# Side-chain substitutions in a minibinder for a bacterial luciferase-like protein

The target is a bacterial luciferase-like domain-containing protein, possibly represented here by a single domain. Its binding site spans helices and loops that mix aromatic, aliphatic and charged side chains.

Target sequence: MAASRPCDVSSAHPKEARMKFGLYSSIASPPRGEHIDRCIDEVIAEAQLAESCGFDSCFFGEHHQDTDGFLPSPLIVATAVAARTRTLRVGTSVILLPLHHPVHLAEDAITLDLVSRGRLVIGVGIGYQPADFRAFSVPMDERLARFEESVEILRLCWAGEPFSFRGKHYDLEDVRIMPRPYQKSGPPLWIGASVAAAARRAGRIADGFVGTPSTSMENATALATVYKDAAREAGRPAHVVQMRDAWVASTRAEAEAVYGPHVMAAYKYYWDNKLAEFRSIPAGTPFTLQNLAPDRLVLGDPETCVREFHRWQEAIGAETFLLRFRHAHSGGPPHEKIVEAIKLFGERVIPHCREVAR

The starting design is a helical minibinder of 82 residues: DPDKIMSEVIKILEDAFEDDLNSGKSEEEIRDNMDELFEKELEEAKEEVKKEFENDEELEDFVDDFEEFYDEFILYMFEQLR

Structure prediction before any mutation:
């Protein structure tokens, strides 16, 4: 087999895939939305900067009726970002799927997919707020069935052939979707999950799984395992994306001083309201950054952040991390500090996370 | 029907929240009462849907979805007081 030994150093294939980084940008102006237009401008500028600094993506959520003005239309802002960027993936994490007519959503997604020349990812979730369901005239008792039917309808819309659909809640006849998406099979569809049932659903019907930003490494590992097992059973490739509350500064002390007050304010709200991600912490544990940060936050100097992202990747099998700097209800560091962090991630963290381990 | 059961429980929870709020109970008292009511309603819902499901995994998925709903619901209800 003399011909089997080409000069093939470039074909060495490390087992770990290259680590990818995105932003999850909360566009809100706590407490009452007073500066929401400024927040929009800042987030768009941050996305453009992140692209130039080696970030791979930027994602947006959907909230309704929040007093801090959290933007309800993630595809619209993702389109603004896509139009001002060239390579950055854009997407949602997550759209509250039952609140949207699936044909209209499919058409909006095609439009953004075309505008971005194939950079769109659609992340979806079920939604839980009765007041939002009332505002959209969607009966709450129909949300799970509408979610499942809508996933199927989205894929039919993006497949590009005329179709009819006869479901429990949608009755569609001779639907033809034009134009065709830029991505031949439509944008990837991800499901965000914070419990095993949702992670299992992602494995069965989605193209990827997105883990929540504030849960422990142990719980994130458990959910990723449920997702991967379900994907294997369904014959689907597994794509694990993990959201993380994270910050880098020149020193750990600076990272804690700049980011700590904001993330702890956000966690205080959920801690006081007994959010499930914090119920595993022993009763009586003092509410401090030192007690909550281990195996939860990626926070410190560049060397610490690189080490921590490798630990997280090994534990959960994620190749993509979506970093959250701003929080609903409590906000985040000023725009100028976020700009400094994005530059430092790009200069000192991301390149070292992408090196092949030896 | 699992979705119909969830809608009925939501109505019960919203009514109980409003009643406690209008009676002047503290947020801690309201939260404790809501948690107790939810646990009761979840157990009743589990018994009702058990006959509809083919396996234990479907029941576990129902419980998981219901508990995730409650966590988001209760946070939203208290946020509206601010």
């Amino acid at each position: 087999m003399a011909a089997s030994r080409p000069c093939d150093v470039s074909s060495a294939h490390p087992k770990e895939a290259r680590m990818k980084f995105g932003l999850y940008s909360s566009i809100a102006s706590p407490p009452r939305g007073e500066h929401i237009d400024r927040c929009i401008d800042e987030v768009i500028a941050e996305a453009q900067l992140a692209e130039s600094c080696g970030f791979d993506s930027c994602f947006f959520g959907e909230h309704h009726q929040d007093t801090d003005g959290f933007l309800p239309s993630p595809l619209i802002v993702a389109t603004a970002v896509a139009a001002r960027t060239r390579t950055l993936r854009v997407g949602t994490s997550v759209i509250l799927l039952p609140l949207h007519h699936p044909v209209h959503l499919a058409e909006d997604a095609i439009t953004l997919d075309l505008v971005s020349r194939g950079r769109l990812v659609i992340g979806v979730g079920i939604g839980y707020q009765p007041a939002d369901f009332r505002a959209f005239s969607v009966p709450m008792d129909e949300r799970l069935a509408r979610f499942e039917e809508s996933v199927e309808i989205l894929r039919l819309c993006w497949a590009g052939e005329p179709f009819s659909f006869r479901g429990k809640h949608y009755d569609l006849e001779d639907v033809r979707i034009m134009p065709r998406p830029y991505q031949k099979s439509g944008p990837p569809l991800w499901i965000g999950a914070s419990v095993a049932a949702a992670a299992r659903r992602a494995g069965r019907i989605a193209d990827g799984f997105v883990g929540t930003p504030s849960t422990s490494m142990e719980n994130a590992t458990a959910l990723a395992t449920v997702y991967k097992d379900a994907a294997r059973e369904a014959g689907r490739p597994a794509h694990v994306v993990q959201m993380r509350d994270a910050w880098v500064a020149s020193t750990r002390a600076e990272a804690e001083a700049v980011y700590g007050p904001h993330v702890m304010a956000a966690y205080k709200y959920y801690w006081d309201n007994k959010l499930a991600e914090f119920r595993s912490i022993p009763a009586g544990t003092p509410f401090t950054l030192q007690n909550l940060a281990p195996d939860r936050l990626v926070l410190g100097d560049p060397e610490t952040c690189v080490r921590e992202f490798h630990r997280w990747q090994e534990a959960i099998g994620a190749e993509t991390f979506l970093l959250r700097f701003r929080h609903a209800h409590s906000g985040g560091p000023p725009h100028e500090k976020i700009v400094e962090a994005i530059k430092l991630f790009g200069e000192r963290v991301i390149p070292h996370c992408r090196e092949v381990a030896r | 029907d699992p979705d119909k059961i969830m809608s009925e429980v939501i109505k019960i929870l919203e009514d109980a929240f409003e009643d406690d709020l209008n009676s002047g109970k503290s947020e801690e008292e309201i939260r404790d009462n809501m948690d107790e009511l939810f646990e009761k309603e979840l157990e009743e819902a589990k018994e009702e849907v058990k006959k509809e499901f083919e396996n234990d995994e479907e029941l576990e998925d129902f419980v998981d979805d219901f508990e995730e709903f409650y966590d988001e619901f209760i946070l939203y209800m208290f946020e509206q007081l601010r």

Each step modifies the parent sequence, meaning the best design so far. All structures and outcomes are predictions from a model, and none has been checked by experiment.

## 1. D3G

Binder Asp3, in the first helix, rests against target Asp141. With glycine in its place the design ranks about the same, and the parent sequence is kept. Gly3 hardly reaches Asp141, which suggests that this contact contributes little.

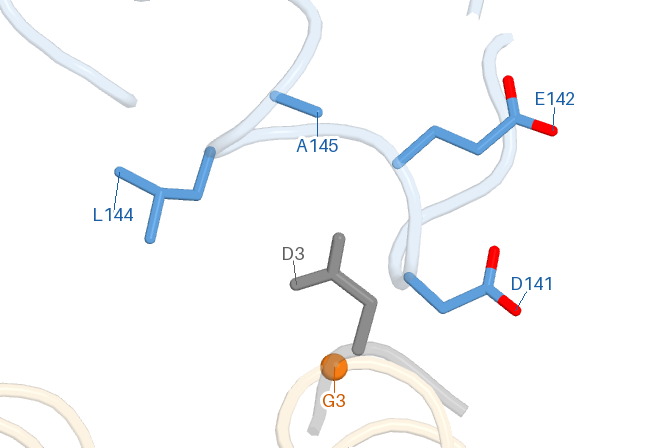
D3G near target Asp141 and Leu144, with the old side chain in gray, the new in orange and target residues in blue. Only one of the repeated predictions is pictured each time, with dashes for its possible hydrogen bonds; the discussion ignores those that don't recur across predictions.

## 2. E72L

In the third helix, binder Glu72 lies against target Tyr128 and forms a backbone hydrogen bond to Gln129. Leucine leaves the ranking essentially unchanged and is not adopted. It loses the bond but preserves the Tyr128 contact, which may matter more than the charge.

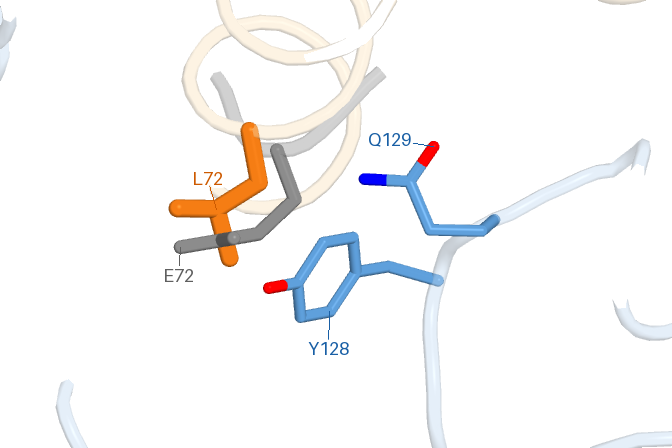
E72L beside target Tyr128 and Gln129.

## 3. E14Q

Glu14, in the binder's first helix, forms a salt bridge with target Arg134. The glutamine variant ranks lower. It cannot be placed reliably on the target, but since glutamine is similar in size, the missing negative charge is the likely cause.

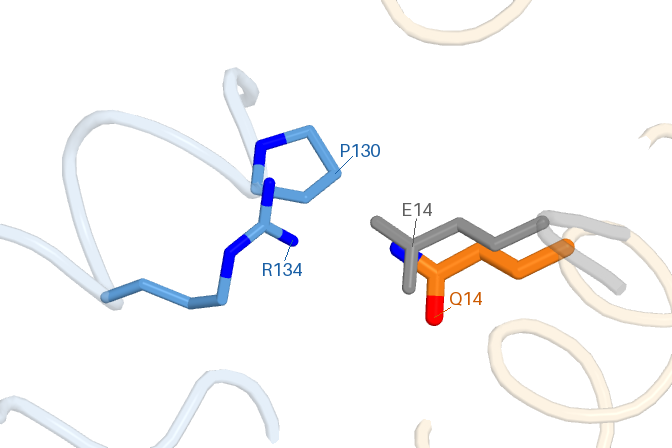
E14Q with target Pro130 and Arg134.

## 4. E79Y

Binder Glu79, late in the third helix, touches target His329. With tyrosine the modelled interface improves, and E79Y enters the parent sequence. Tyr79 still lies against His329 and now hydrogen-bonds to both it and target Thr67. A ring tipped with a hydroxyl probably suits this patch by combining packing with polar contacts.

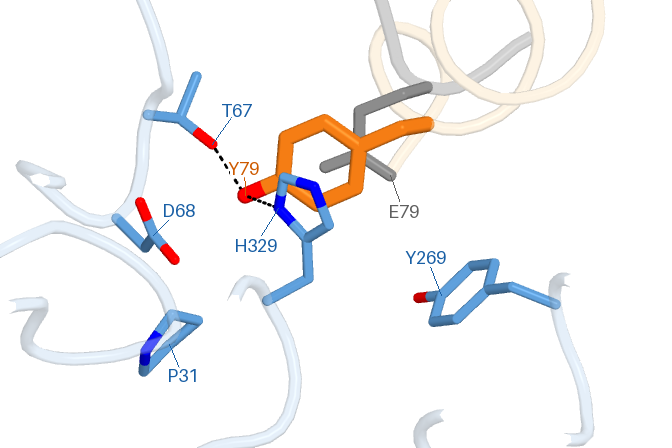
E79Y among target Thr67, Tyr269 and His329.

## 5. D3Y/I10L/Y76T

Binder Asp3 contacts target Asp141, Ile10 sits against target Pro130 and Met140, and Tyr76 meets target Gln129. Replacing all three weakens the modelled interaction. Tyr3 extends to target Arg143 and Leu144, and Thr76 hydrogen-bonds to Gln129, but Leu10 leaves Pro130 and only grazes Met140. Lost hydrophobic packing may outweigh the gains, although no substitution is isolated.

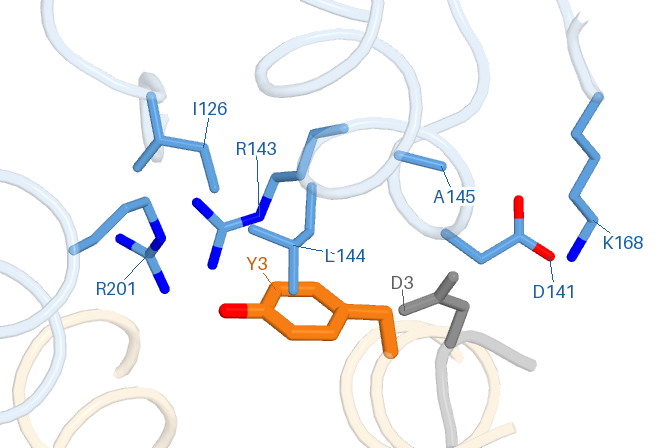
D3Y near target Asp141, Arg143 and Leu144.

## 6. L75V

Leu75, in the binder's third helix, nestles among target Tyr269, Tyr270 and Leu275. Valine makes no appreciable difference to the ranking, so leucine stays. Val75 retains Tyr270 and Leu275 and trades Tyr269 for Asn273, suggesting that a smaller hydrophobic group is sufficient.

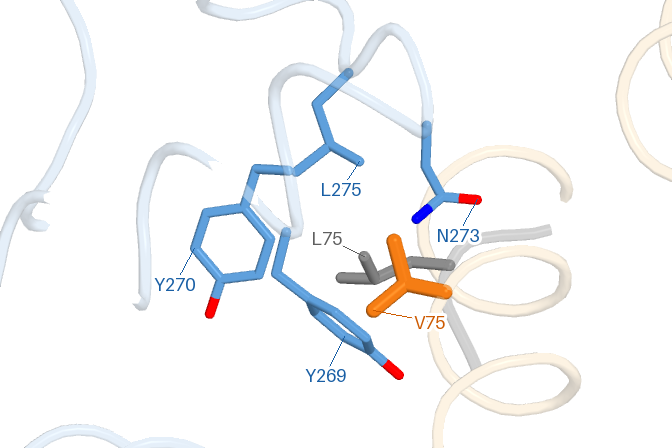
L75V with target Tyr269, Tyr270, Asn273 and Leu275.

## 7. F69K

From the third helix, binder Phe69 presses against target Tyr128, Pro130 and Met140. The design ranks far lower with lysine here. No dependable binding arrangement emerges, plausibly because a flexible, charged chain cannot replace an aromatic ring on this largely nonpolar surface.

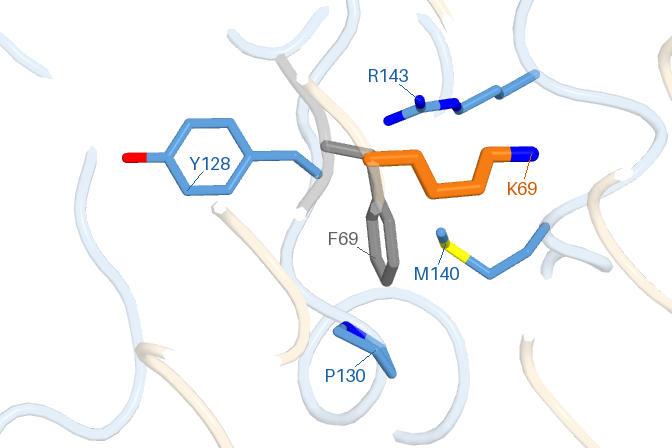
F69K facing target Tyr128, Pro130 and Met140.

## 8. L75S

Serine replaces binder Leu75, the neighbor of target Tyr269, Tyr270 and Leu275. The modelled interface deteriorates. Ser75 touches Tyr269 and Asn273, with a backbone hydrogen bond to the former, but loses Tyr270 and Leu275. Valine keeps both and is tolerated, so nonpolar contact with this pair appears to matter.

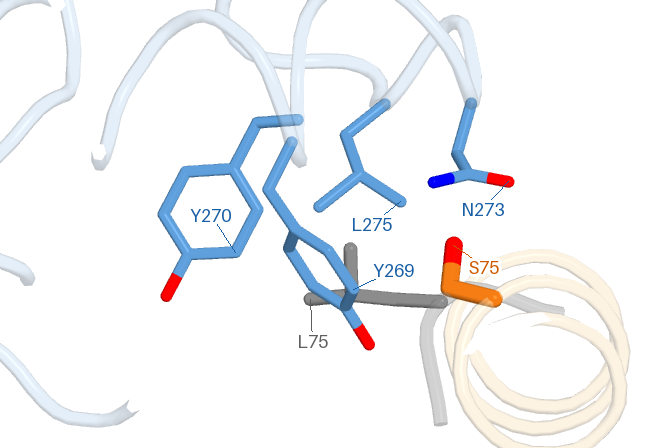
L75S with target Tyr269, Tyr270, Asn273 and Leu275.

## 9. D61F/E72D/F78V

Three residues of the binder's third helix change together. Asp61 touches target Ala197 and pairs with Arg200, Glu72 engages target Tyr128 and Gln129, and Phe78 brushes target Asn273. The variant ranks far lower, and its position on the target is too uncertain to assign contacts. Losing the Arg200 salt bridge is one possible cause, but the three effects cannot be separated.

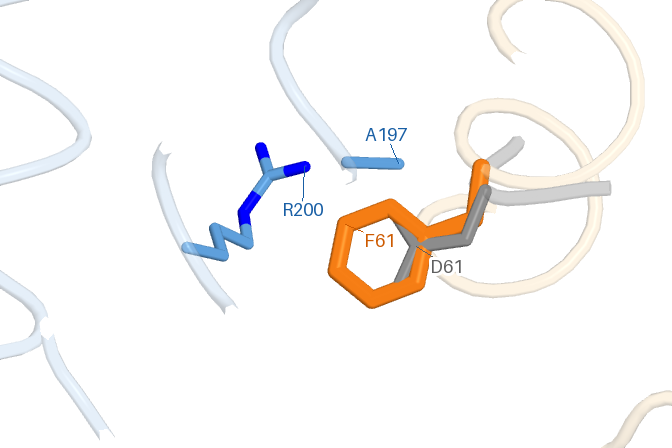
D61F beside target Ala197 and Arg200.

## 10. E57Q/Y76H/F78T

On the same helix, Glu57 forms a salt bridge with target Arg200, Tyr76 leans on target Gln129, and Phe78 skims target Asn273. This combination ranks higher, and all three substitutions are carried forward. Gln57 gives up the salt bridge, His76 maintains the Gln129 contact, and Thr78 hydrogen-bonds to Asn273. Binder Arg82 also gains a salt bridge to target Asp272. These new polar contacts may explain the gain, though the credit belongs to the set.

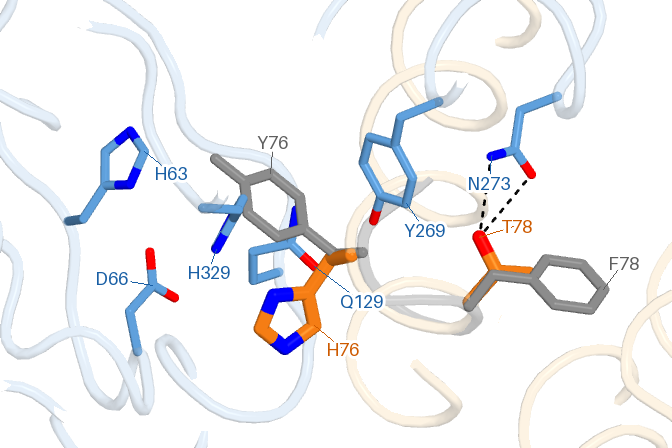
Y76H and F78T near target Gln129, Tyr269 and Asn273.

## 11. S26T

Binder Ser26 occupies a loop and has no persistent contact with the target. The ranking holds steady with threonine, which is not retained. Thr26 likewise stays clear of the interface, consistent with a neutral result.

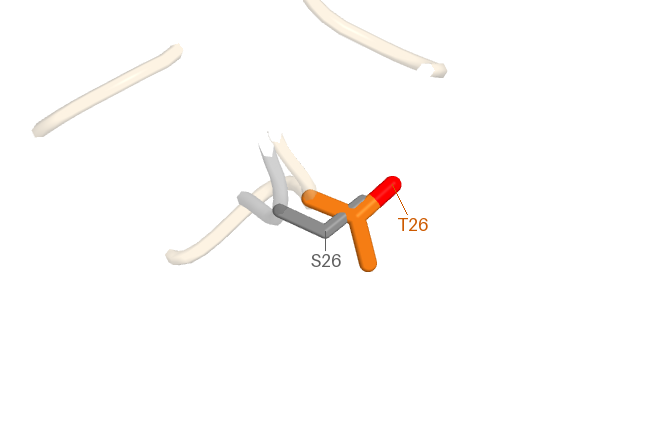
S26T, with no target residue near enough to show.

## 12. T78I

Isoleucine replaces binder Thr78, the hydrogen-bond partner of target Asn273. The modelled interaction gets much weaker. Ile78 scarcely reaches Asn273, while binder Arg31 loses its hold on target Asp272 and binder Asp35 its salt bridge to target Lys274. Both side chains are β-branched, so threonine's hydroxyl or smaller size probably helps seat this region.

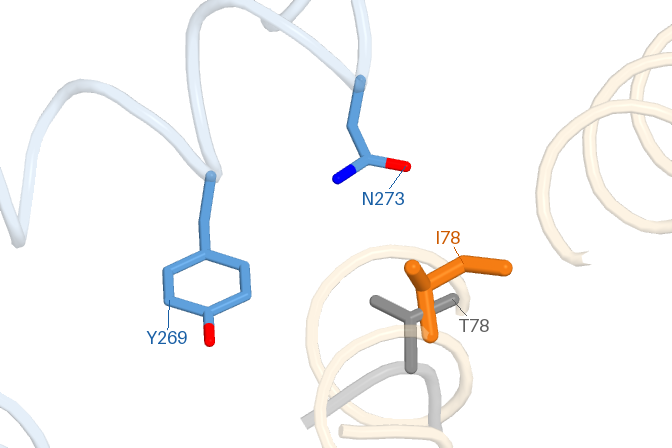
T78I beside target Tyr269 and Asn273.

## 13. E68P

Binder Glu68 hydrogen-bonds to target Tyr128 and Ser194 and lies against Tyr128 and Val195. Proline ranks about level with it, despite usually disrupting helices, and the parent sequence stands. Pro68 preserves the packing without the hydrogen bonds. A new salt bridge from binder Glu67 to target Arg279 may compensate.

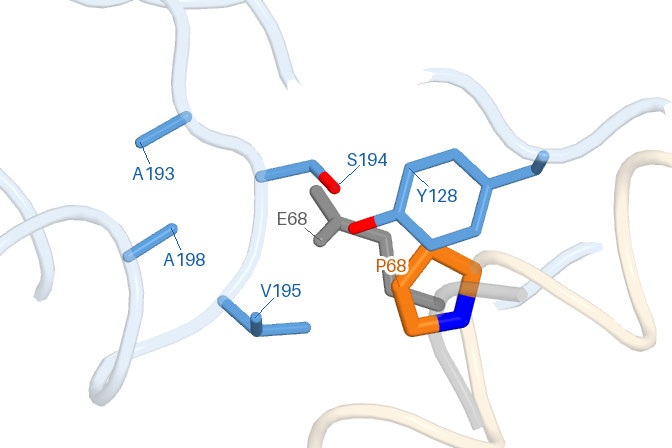
E68P among target Tyr128, Ser194 and Val195.

## 14. I74M

Ile74, in the binder's third helix, rests on target Asn273. Methionine strengthens the modelled interaction and joins the parent sequence. Met74 itself makes only glancing contact with Asn273, and although binder Thr78 gains contact with target Tyr269, several polar interactions disappear elsewhere. The contacts do not clearly explain the improvement.

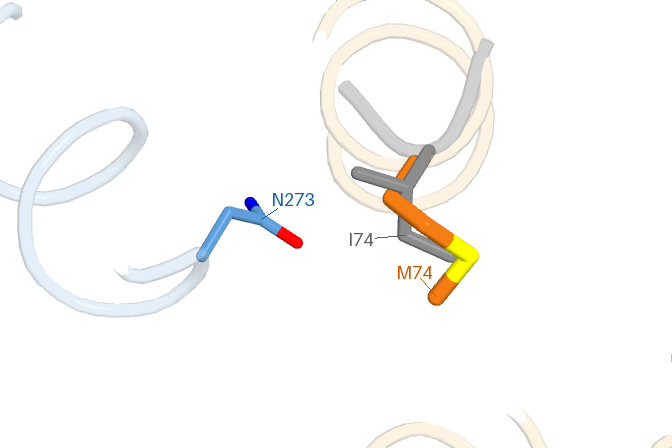
I74M next to target Asn273.

## 15. E54D

Glu54, in a binder loop, has no stable partner on the target. Shortening it to aspartate leaves the design ranked much as before, so glutamate remains. Asp54 finds no partner either and preserves the charge, which probably accounts for the result.

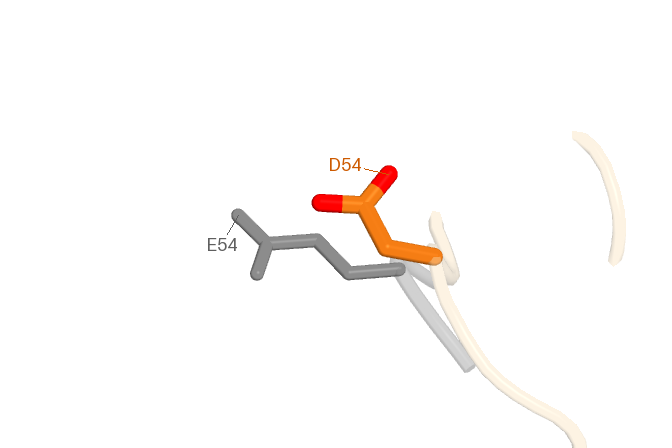
E54D, with no target residue within drawing distance.

## 16. M6D/D61M/L75M

Binder Met6 grazes target Arg143, Asp61 contacts target Ala197 and pairs with Arg200, and Leu75 lies against target Tyr269 and Tyr270. With all three replaced, the modelled interface deteriorates sharply. Asp6 gains a salt bridge to Arg143, Met61 loses the one to Arg200, and Met75 shifts from Tyr269 toward Asn273 and Leu275. As in step 9, a large decline accompanies the removal of Asp61, which implicates that residue without proving it responsible.

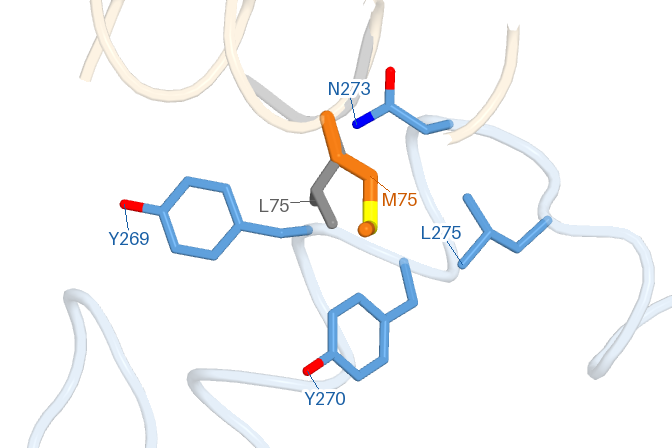
L75M with target Tyr269, Tyr270, Asn273 and Leu275.

## The resulting design and what the target favors

The best design overall carries E57Q/I74M/Y76H/F78T/E79Y and ranks far higher than the start, with a confidently predicted interface.

Final sequence: DPDKIMSEVIKILEDAFEDDLNSGKSEEEIRDNMDELFEKELEEAKEEVKKEFENDQELEDFVDDFEEFYDEFMLHMTYQLR

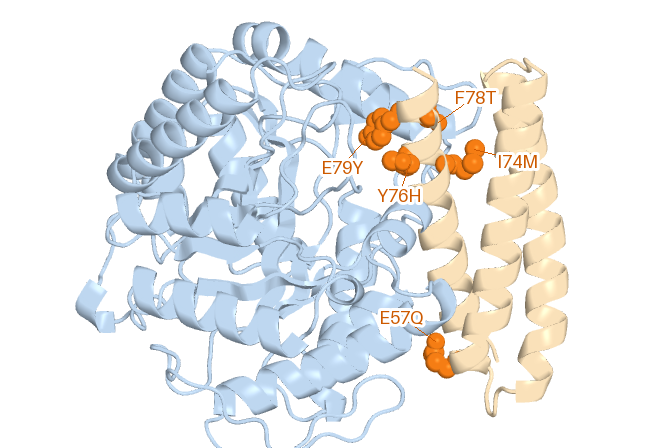
The final complex, with the target in pale blue, the binder in pale orange and side chains that differ from the start as orange spheres.

The predictions favor an interface carried mainly by the binder's third helix. Its nonpolar anchors are Phe69, against target Tyr128, Pro130 and Met140, and leucine or valine at position 75, against target Tyr270. Binder Ile10 may add support from the first helix.

Near the binder's C-terminus, the preferred residues are threonine at position 78, bonded to target Asn273, and tyrosine at 79, which in the final model lies against target Tyr269 and His329 without its earlier hydrogen bonds. Methionine is favored at 74 for unclear reasons. Acidic side chains suit binder position 14, opposite target Arg134, and probably 61, opposite target Arg200, although that evidence comes only from combined substitutions.

Binder positions 3, 26, 54, 68 and 72 each tolerate the substitution tried alone there. The predictions argue against neutralizing Glu14, placing lysine at 69, reducing Leu75 to a small polar residue, or exchanging Thr78 for a larger nonpolar one.